# Designing a minibinder against CheD, step by step

The target was the probable chemoreceptor glutamine deamidase CheD from Geobacteraceae.

Target sequence: MNIQPASLPHFFLKPGDMAFAEQSCVISTLLGSCVAITMTSRRLGIGAICHALLPACQDRNRCNGCTELFRHVECSVQGMIEAFLVRGVPCSGIEAKLFGGADMFRTDTARDGEYSVGRQNIDKARNTLAAEGIRLVATDVGGTQGRKIIFYPHTGEVFLRRLTSMALAGGMSAARRTRGQVS

Starting binder: MRKLLLAVAYEGGKVPKVYEEDGKIKVVWDDEEIDFDTLQEAAEWVYFHLVDAGYDKEAKEFVKQFKQ

In silico complex, binder last:
């Protein structure tokens, strides 16, 4: 007879959302050009994660009554810090990790020098975390591949799997080159 | 007013749809809506969800529509 322990509750984090967990659970999300920031208190065994789409809000006149906080990296960091503070965890007690920010549609021909949204999200996250005095203890960012991440808020562990880029998933340009040499 | 931009069928009847509405991009999937600021972000979401769930064929078909 085998009594299997119940699996941890699993939640999927959508773009523009934040989750704060005070109990053991598993939170996963999928990242392209978006970033996820995890924050953990090792002392309390609690954690939070956001899934931000853009680096900063463009319309600062809307901050009163804003319902889009977690769509933006800057606001997401500030909102998560507040959630830790009300639970007695200062910034010095938080460890952060950063994931995502891929340039999913970049090809050999992309040369114009403008920052991708992915790079902008990465840069904003690094700068905002540093300005708030939060230790960034691990990253897996950039490149051209998407990521699935699996976060355990009670331990701070993040597992990651890379996903085939959309530029190659169409199979058009790379497959045509190899086919032309077979005959 | 909502303009359909992309859709893909999978699992014998599920049809995630990508719309433009009032300058925003929305993914409607089952009983959920998710807002995005660009078509690329929405397309990434649909694509990676299909790949993660094992629907690689449908994910490839979806990307073909996006690249046209």
């Amino acid at each position: 007879m085998n009594i299997q322990p119940a699996s941890l509750p699993h939640f999927f984090l959508k773009p523009g959302d934040m989750a704060f967990a005070e109990q053991s659970c598993v939170i996963s999300t999928l990242l392209g050009s978006c970033v996820a920031i995890t924050m953990t208190s090792r002392r309390l065994g609690i954690g939070a994660i956001c899934h931000a789409l853009l680096p900063a809000c463009q319309d600062r006149n809307r901050c009163n009554g804003c319902t889009e906080l977690f769509r933006h990296v800057e606001c997401s960091v500030q909102g998560m810090i507040e959630a830790f503070l009300v639970r007695g965890v200062p910034c010095s007690g938080i460890e952060a990790k950063l994931f995502g920010g891929a340039d999913m549609f970049r090809t050999d021909t992309a040369r114009d020098g403008e920052y991708s949204v992915g790079r902008q999200n990465i840069d904003k996250a690094r700068n905002t975390l540093a300005a708030e005095g939060i230790r960034l203890v691990a990253t897996d960012v950039g490149g051209t591949q998407g990521r699935k991440i699996i976060f355990y808020p009670h331990t701070g562990e993040v597992f990651l799997r890379r996903l085939t880029s959309m530029a190659l998933a169409g199979g058009m340009s790379a497959a045509r080159r190899t086919r032309g040499q077979v005959s | 007013m909502r303009k359909l931009l992309l859709a893909v069928a999978y699992e014998g009847g599920k049809v995630p749809k990508v719309y433009e509405e009032d300058g925003k991009i929305k993914v409607v999937w089952d009983d959920e809506e998710i807002d995005f600021d660009t078509l690329q972000e929405a397309a990434e979401w649909v694509y990676f969800h299909l790949v993660d769930a094992g629907y690689d064929k449908e994910a490839k078909e979806f990307v073909k529509q996006f690249k046209q």

Every structure and every effect of a sequence change described here was computed, not measured.

## Step 1: p.Glu44Asn + p.Asp52Trp

In the binder's first helix, Glu44 hydrogen-bonded to target Ser33, including its backbone, and lay against Gly32, Met104 and Met166. Asp52 touched target Leu30 and formed salt bridges with Lys148 and Arg161.

The calculation disfavored the pair, so the starting design remained the incumbent. No reliable pose emerged. Asparagine may have been too short to reach Ser33, and tryptophan could not replace the salt bridges, so either could have been responsible.

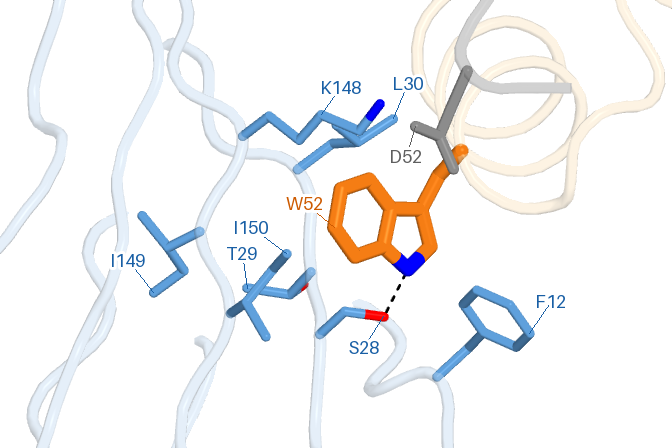
Close-up of p.Asp52Trp near Leu30 and Lys148, with the old side chain gray, the new one orange and target residues blue. In every panel, a dashed line is a polar contact in that particular model; the text follows the consensus of the predictions, so the two can differ.

## Step 2: p.Glu41Lys + p.Glu44Val

Binder Glu41 rested on target Leu53, one helical turn from Glu44 and its bonds to Ser33.

The modelled interaction got weaker, and the variant was dropped. Its placement was uncertain. Valine's side chain cannot hydrogen-bond, a plausible cost, though the charge reversal at 41 may also have mattered.

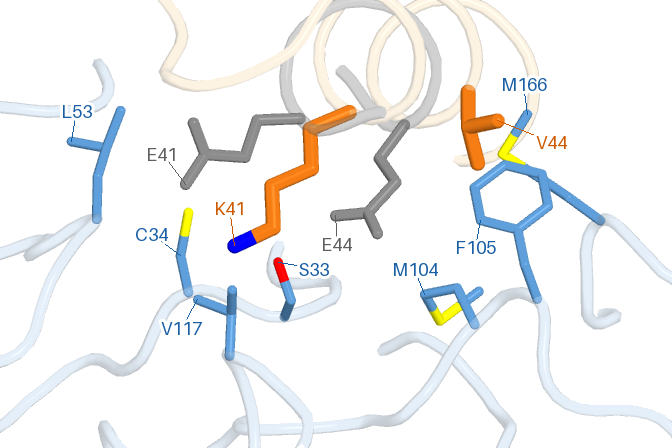
The replacements p.Glu41Lys + p.Glu44Val, laid onto the earlier pose, near target Ser33, Leu53 and Met104.

## Step 3: p.Phe36Arg + p.Phe48Ile

Phe36, on the binder's fourth strand, covered target Pro15 and Leu53. Helical Phe48 sat against target Gly32, Met104, Gly146 and Leu163.

The prediction hardly moved, and the incumbent stayed. Arg36 kept the same partners, presumably using its hydrocarbon stem, while Ile48 met target Leu30, Leu31, Met104 and Leu163. Neither site seemed to require an aromatic ring.

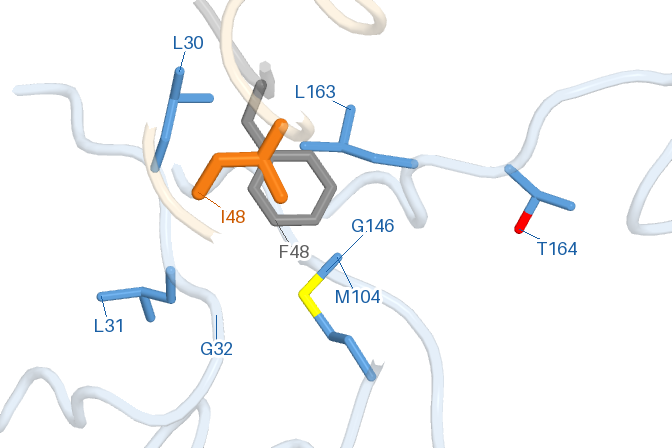
The p.Phe48Ile site among target Leu30, Leu31, Met104 and Leu163.

## Step 4: p.Asp35Ser + p.Glu44Met

Asp35, on the binder's fourth strand, had a backbone hydrogen bond with target Arg71. Glu44 was bonded to the target's Ser33 loop.

This variant was disfavored by the calculation and set aside, with no dependable pose. Since serine retains the backbone groups, suspicion fell more on methionine, which has glutamate's reach but lacks its oxygen acceptors.

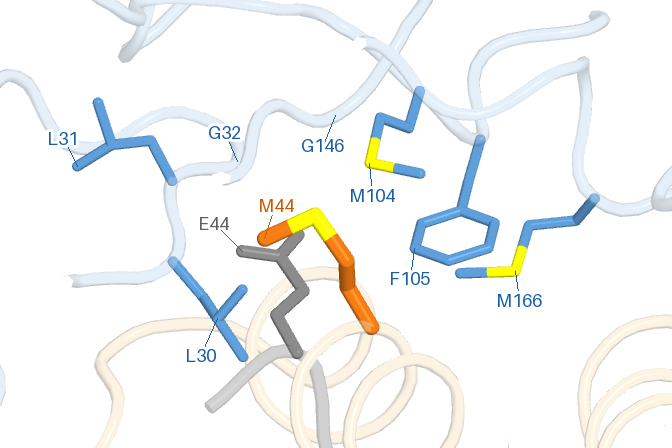
The p.Glu44Met site beside target Gly32, Met104 and Met166.

## Step 5: p.Glu32Tyr + p.Trp45Met

On the binder's fourth strand, Glu32 formed a salt bridge with target Lys14. In the first helix, Trp45 spread across target Phe12, Pro15 and His51.

The modelled interaction was essentially unchanged, so neither replacement was kept. Tyr32 leaned on target Phe12 and Lys14, while Met45 retained only Pro15. The tyrosine's new packing may have offset the losses.

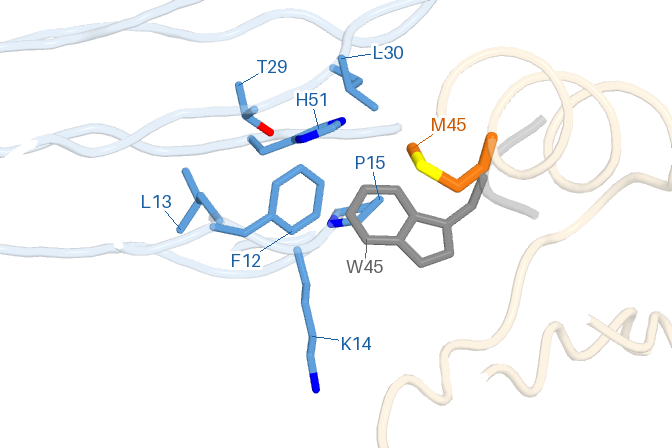
The p.Trp45Met site facing target Phe12, Pro15 and His51.

## Step 6: p.Ile34Val + p.Gln40Ile

The binder's strand residue Ile34 contacted target Lys14 and Pro15, and helical Gln40 contacted target Phe105.

The calculation showed no real preference, and the incumbent stood. The variant had no trustworthy pose, however, so contacts could not explain the tie, and it was weak evidence of tolerance.

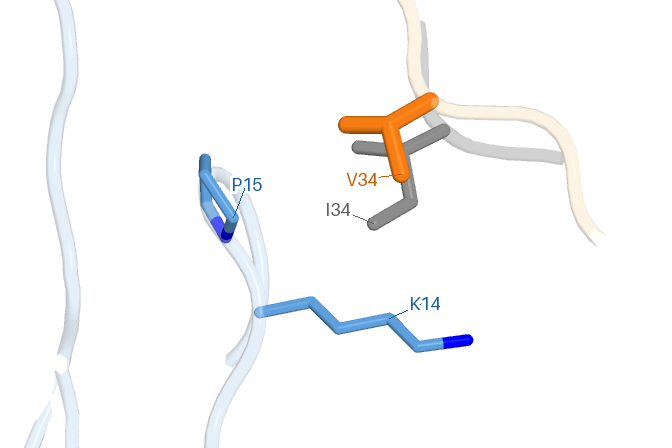
The p.Ile34Val site next to target Lys14 and Pro15.

## Step 7: p.Asp37Thr + p.Trp45Glu

Asp37, in a binder loop, touched target Leu54 and paired with Arg71. Trp45 covered target Phe12, Pro15 and His51.

Predicted binding stayed about level, and the pair was not adopted. Thr37 lost the salt bridge and only grazed Leu54, while Glu45 kept just Pro15. Apparently neither that bridge nor the large ring was essential.

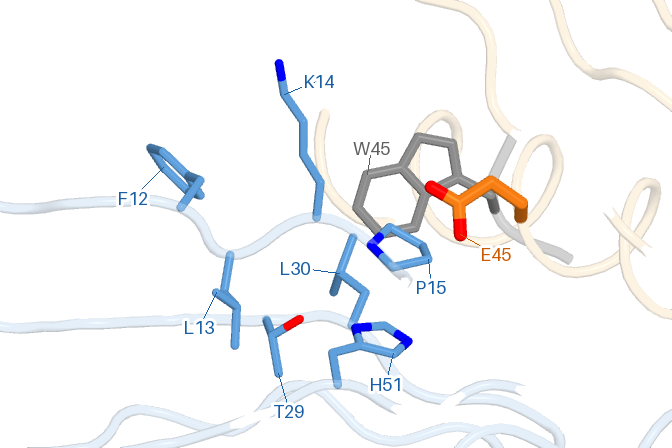
The p.Trp45Glu site with target Phe12, Pro15 and His51.

## Step 8: p.Asp37Glu + p.Glu44Leu

These replacements lengthened the binder acid paired with target Arg71 and removed the one bonded to target Ser33.

A weaker modelled interaction left the incumbent in place. The pose was again unresolved. Position 37 had just accepted threonine, so the likelier cause was leucine's inability to hydrogen-bond with Ser33.

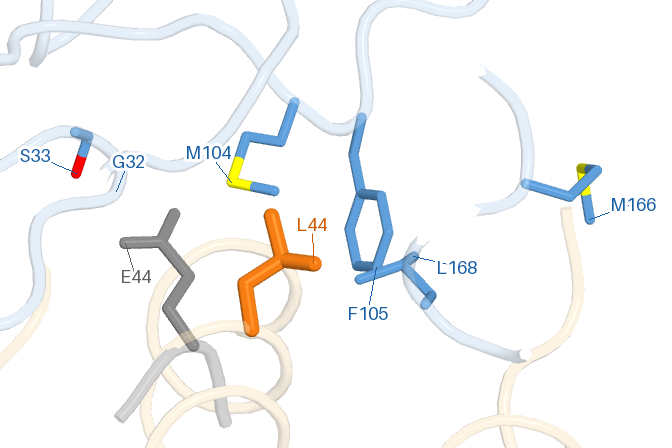
The p.Glu44Leu site near target Gly32, Ser33 and Met104.

## Step 9: p.Tyr47Phe + p.Lys67Tyr

Binder Tyr47 hydrogen-bonded to the backbone of target Thr164 and touched Met166 and Ala169. Lys67, in the binder's second helix, had no consistent partner.

The calculation strongly favored this pair, which became the incumbent. Phe47 kept the packing but lost the hydrogen bond. Tyr67 bonded to the backbones of target Met104 and Ala167 and nestled against Phe105, Met166, Ala167, Gly170 and Met172. A ring with a polar tip suits such a hydrophobic patch with accessible backbone, making Tyr67 the likelier contributor, although it was not tested alone.

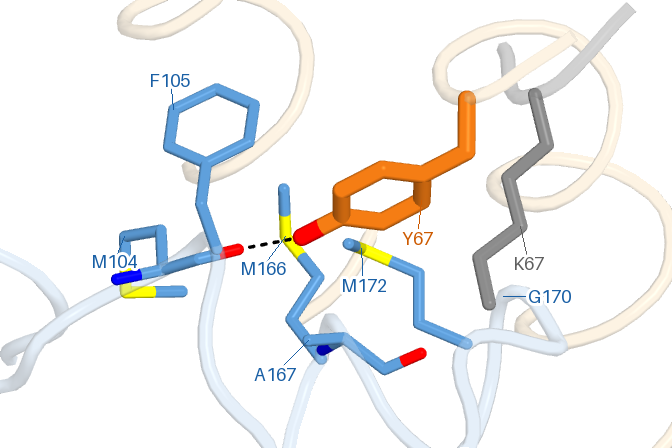
The p.Lys67Tyr site among target Met104, Phe105, Met166, Ala167 and Met172.

## Step 10: p.Glu32Asp + p.Glu44Pro

Binder Glu32 still paired with target Lys14, and Glu44 still held its hydrogen bonds to target Ser33.

The modelled interaction became much weaker, and the variant was discarded. It had no credible pose. Proline both removes the bonding side chain and tends to disrupt a helix, which probably outweighed shortening the acid at 32.

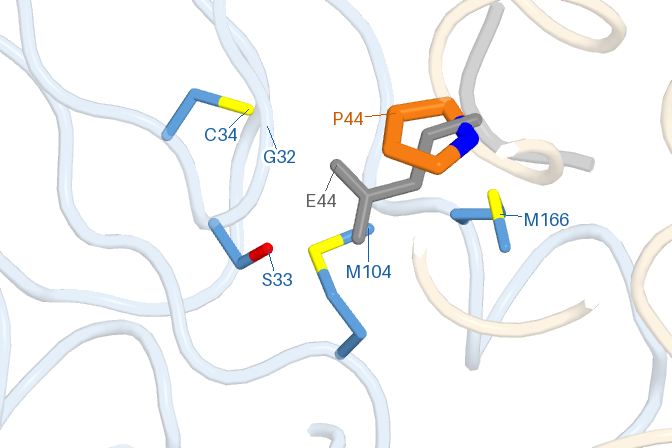
The p.Glu44Pro replacement, laid onto the earlier pose, beside target Gly32, Ser33 and Met104.

## Step 11: p.Glu41Gln + p.Phe47Tyr

In the incumbent, binder Glu41 touched target Leu53 and formed a salt bridge with Arg71. Phe47 lay on target Met166 and Ala169.

The pair was favored by the calculation and carried forward. The pose shifted, with Tyr47 now against target Met104 and Phe105. Gln41 gave up the salt bridge but hydrogen-bonded to target Ser33 and the Leu53 backbone. An amide can donate as well as accept hydrogen bonds, which may have suited this spot, though the restored tyrosine could also have helped.

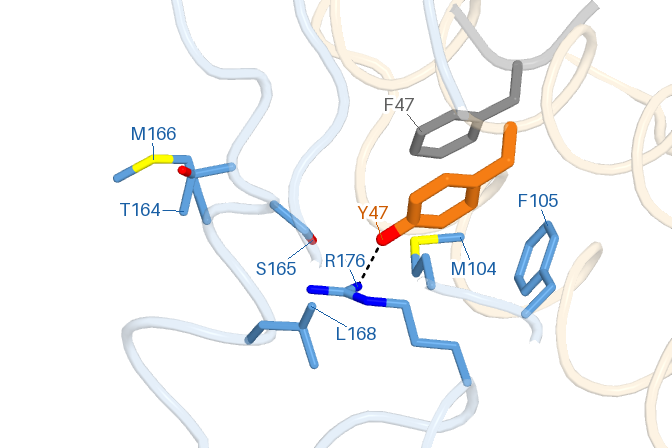
The p.Phe47Tyr site near target Met104, Phe105 and Met166.

## Step 12: p.Phe66Arg + p.Tyr67Phe

Phe66 and Tyr67, neighbors in the binder's second helix, both rested on target Phe105 in the shifted pose.

No clear change was predicted, so the incumbent remained. Arg66 found no stable partner, while Phe67 stayed on Phe105. One ring there seemed sufficient, and the hydroxyl at 67 appeared dispensable in this pose.

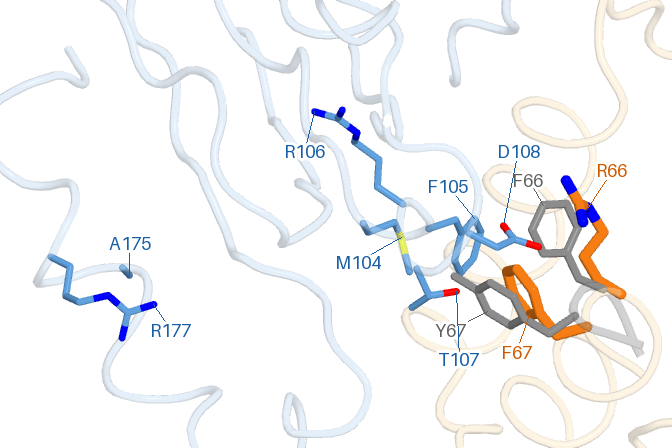
The replacements p.Phe66Arg + p.Tyr67Phe near target Met104 and Phe105.

## Step 13: p.Thr38Leu + p.Asp56Glu

Neither Thr38, in the loop before the binder's first helix, nor Asp56, in its second helix, made lasting contact with the target.

The modelled interaction got stronger, and this design took over as incumbent. Leu38 reached target Leu54 and Val117, whereas Glu56 only brushed Thr164. Binder Tyr47 also regained its bond to the Thr164 backbone. Covering a hydrophobic patch with leucine was the most plausible benefit, but the replacements were not separated.

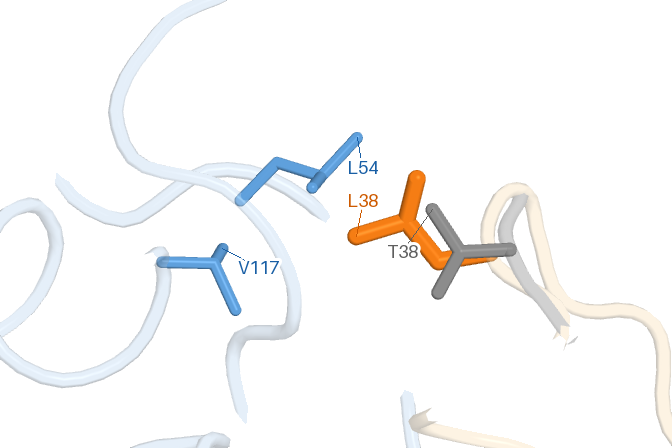
The p.Thr38Leu site facing target Leu54 and Val117.

## Step 14: p.Lys24Arg + p.Ala43Ile

Lys24, on the binder's third strand, sat close to the similarly charged target Arg71. Helical Ala43 touched target Phe105.

The calculation was indifferent, and both replacements were left behind. Arg24 gained a salt bridge with target Glu68 but remained near Arg71, so repulsion may have limited the benefit. Ile43 simply kept alanine's partner.

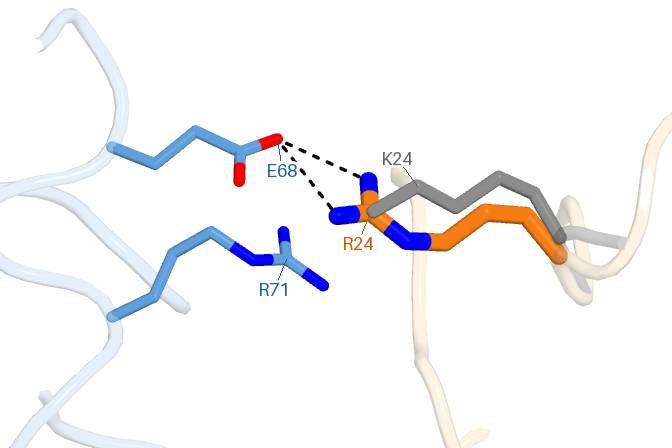
The p.Lys24Arg site with target Glu68 and Arg71.

## Step 15: p.Leu38Val + p.Gln41Glu

Binder Leu38 covered target Leu54 and Val117. Gln41 hydrogen-bonded to target Ser33 and the Leu53 backbone.

This combination was heavily disfavored by the calculation and was dropped. Val38 made no steady contact, presumably being too short. Glu41 still touched Leu53 but lost the hydrogen bonds, consistent with a need for a donor. Both losses may have contributed.

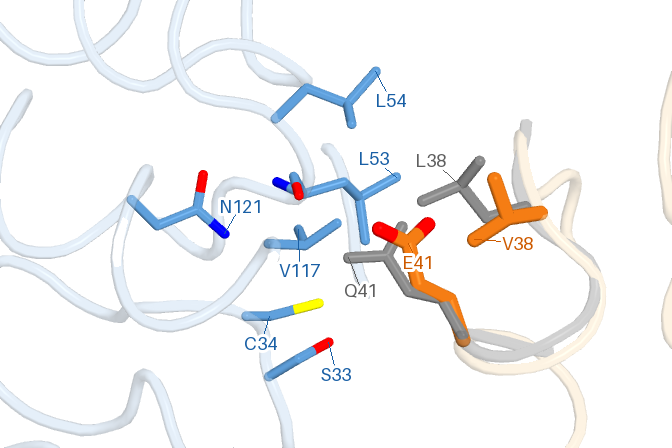
The replacements p.Leu38Val + p.Gln41Glu near target Ser33, Leu53, Leu54 and Val117.

## Step 16: p.Gln41Glu + p.Tyr47Phe

Binder Gln41 bonded to target Ser33 and Leu53. Tyr47 bonded to the target's Thr164 backbone and lay against Met104, Ser165 and Met166.

The modelled interaction weakened, and the incumbent was retained. Both positions lost their hydrogen bonds, Phe47 settled on target Met166 and Ala169, and binder Leu38 slipped off Leu54. Reversing step 11 thus supported the glutamine and tyrosine as a pair, without showing which mattered more.

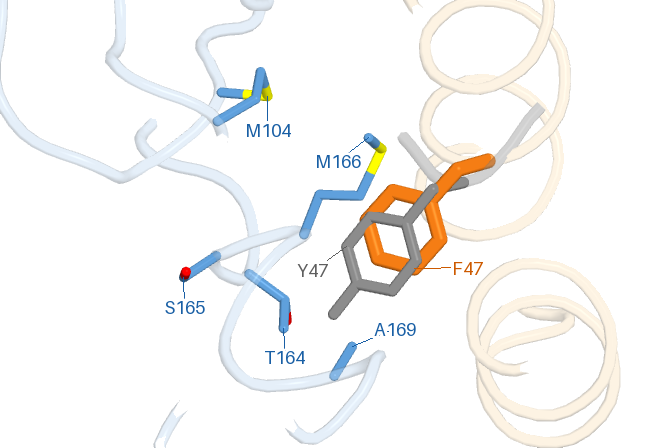
The p.Tyr47Phe site beside target Thr164, Met166 and Ala169.

## Step 17: p.Glu56Arg + p.Phe66Tyr

In the binder's second helix, Glu56 skimmed target Thr164 and Phe66 leaned on target Phe105.

The prediction came out much the same, and the incumbent held. Arg56 only grazed target Thr164 and Ser165, and Tyr66 kept Phe105. Charge at 56 seemed to matter little, probably because it sat at the rim.

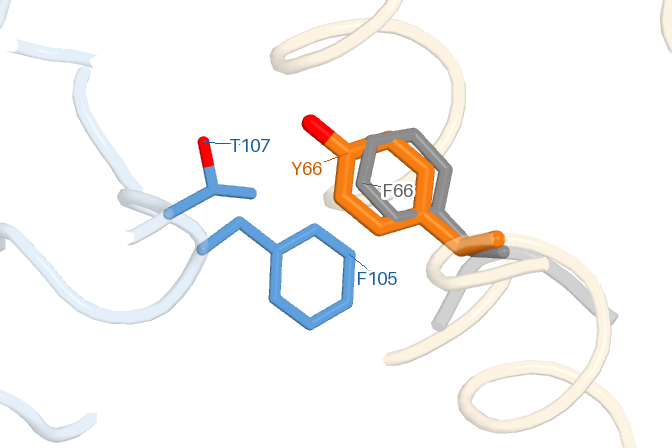
The p.Phe66Tyr site next to target Phe105 and Thr107.

## What the predictions favor for CheD

The best design came from step 13. It carried p.Thr38Leu + p.Glu41Gln + p.Asp56Glu + p.Lys67Tyr relative to the start, and had a confidently modelled interface and a much stronger predicted interaction.

Final binder: MRKLLLAVAYEGGKVPKVYEEDGKIKVVWDDEEIDFDLLQQAAEWVYFHLVDAGYEKEAKEFVKQFYQ

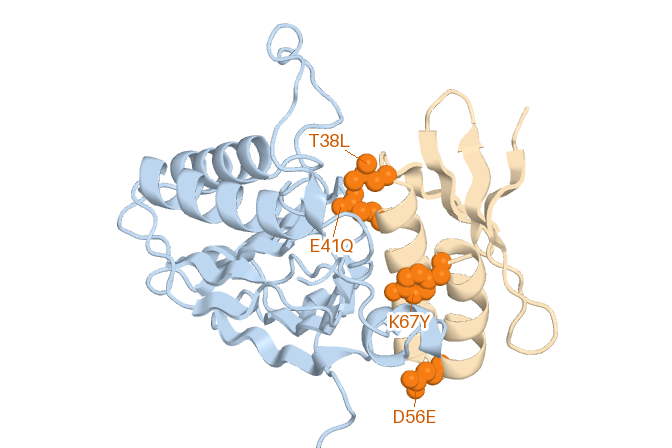
The final complex, with the target pale blue, the binder pale orange and side chains that differ from the start as orange spheres.

The predictions favored a polar center on the binder's first helix: Glu44 bonding to target Ser33, Gln41 to Ser33 and the Leu53 backbone, and Tyr47 to the Thr164 backbone. Around it, they favored a long hydrophobic side chain at 38 for target Leu54 and Val117, and an aromatic at 67 for the Phe105 and Met166 region. Each preference was inferred from paired replacements.

Binder Phe48 supplied hydrophobic packing, though isoleucine also fitted. Asp52 paired with target Lys148 and Arg161, but its importance was never isolated. Positions 32, 36, 37, 45, 56 and 66 looked more forgiving.

The clearest thing to avoid was losing Glu44, since every variant lacking it was disfavored and had no reliable pose. The predictions also argued against returning 41 to glutamate together with either valine at 38 or phenylalanine at 47.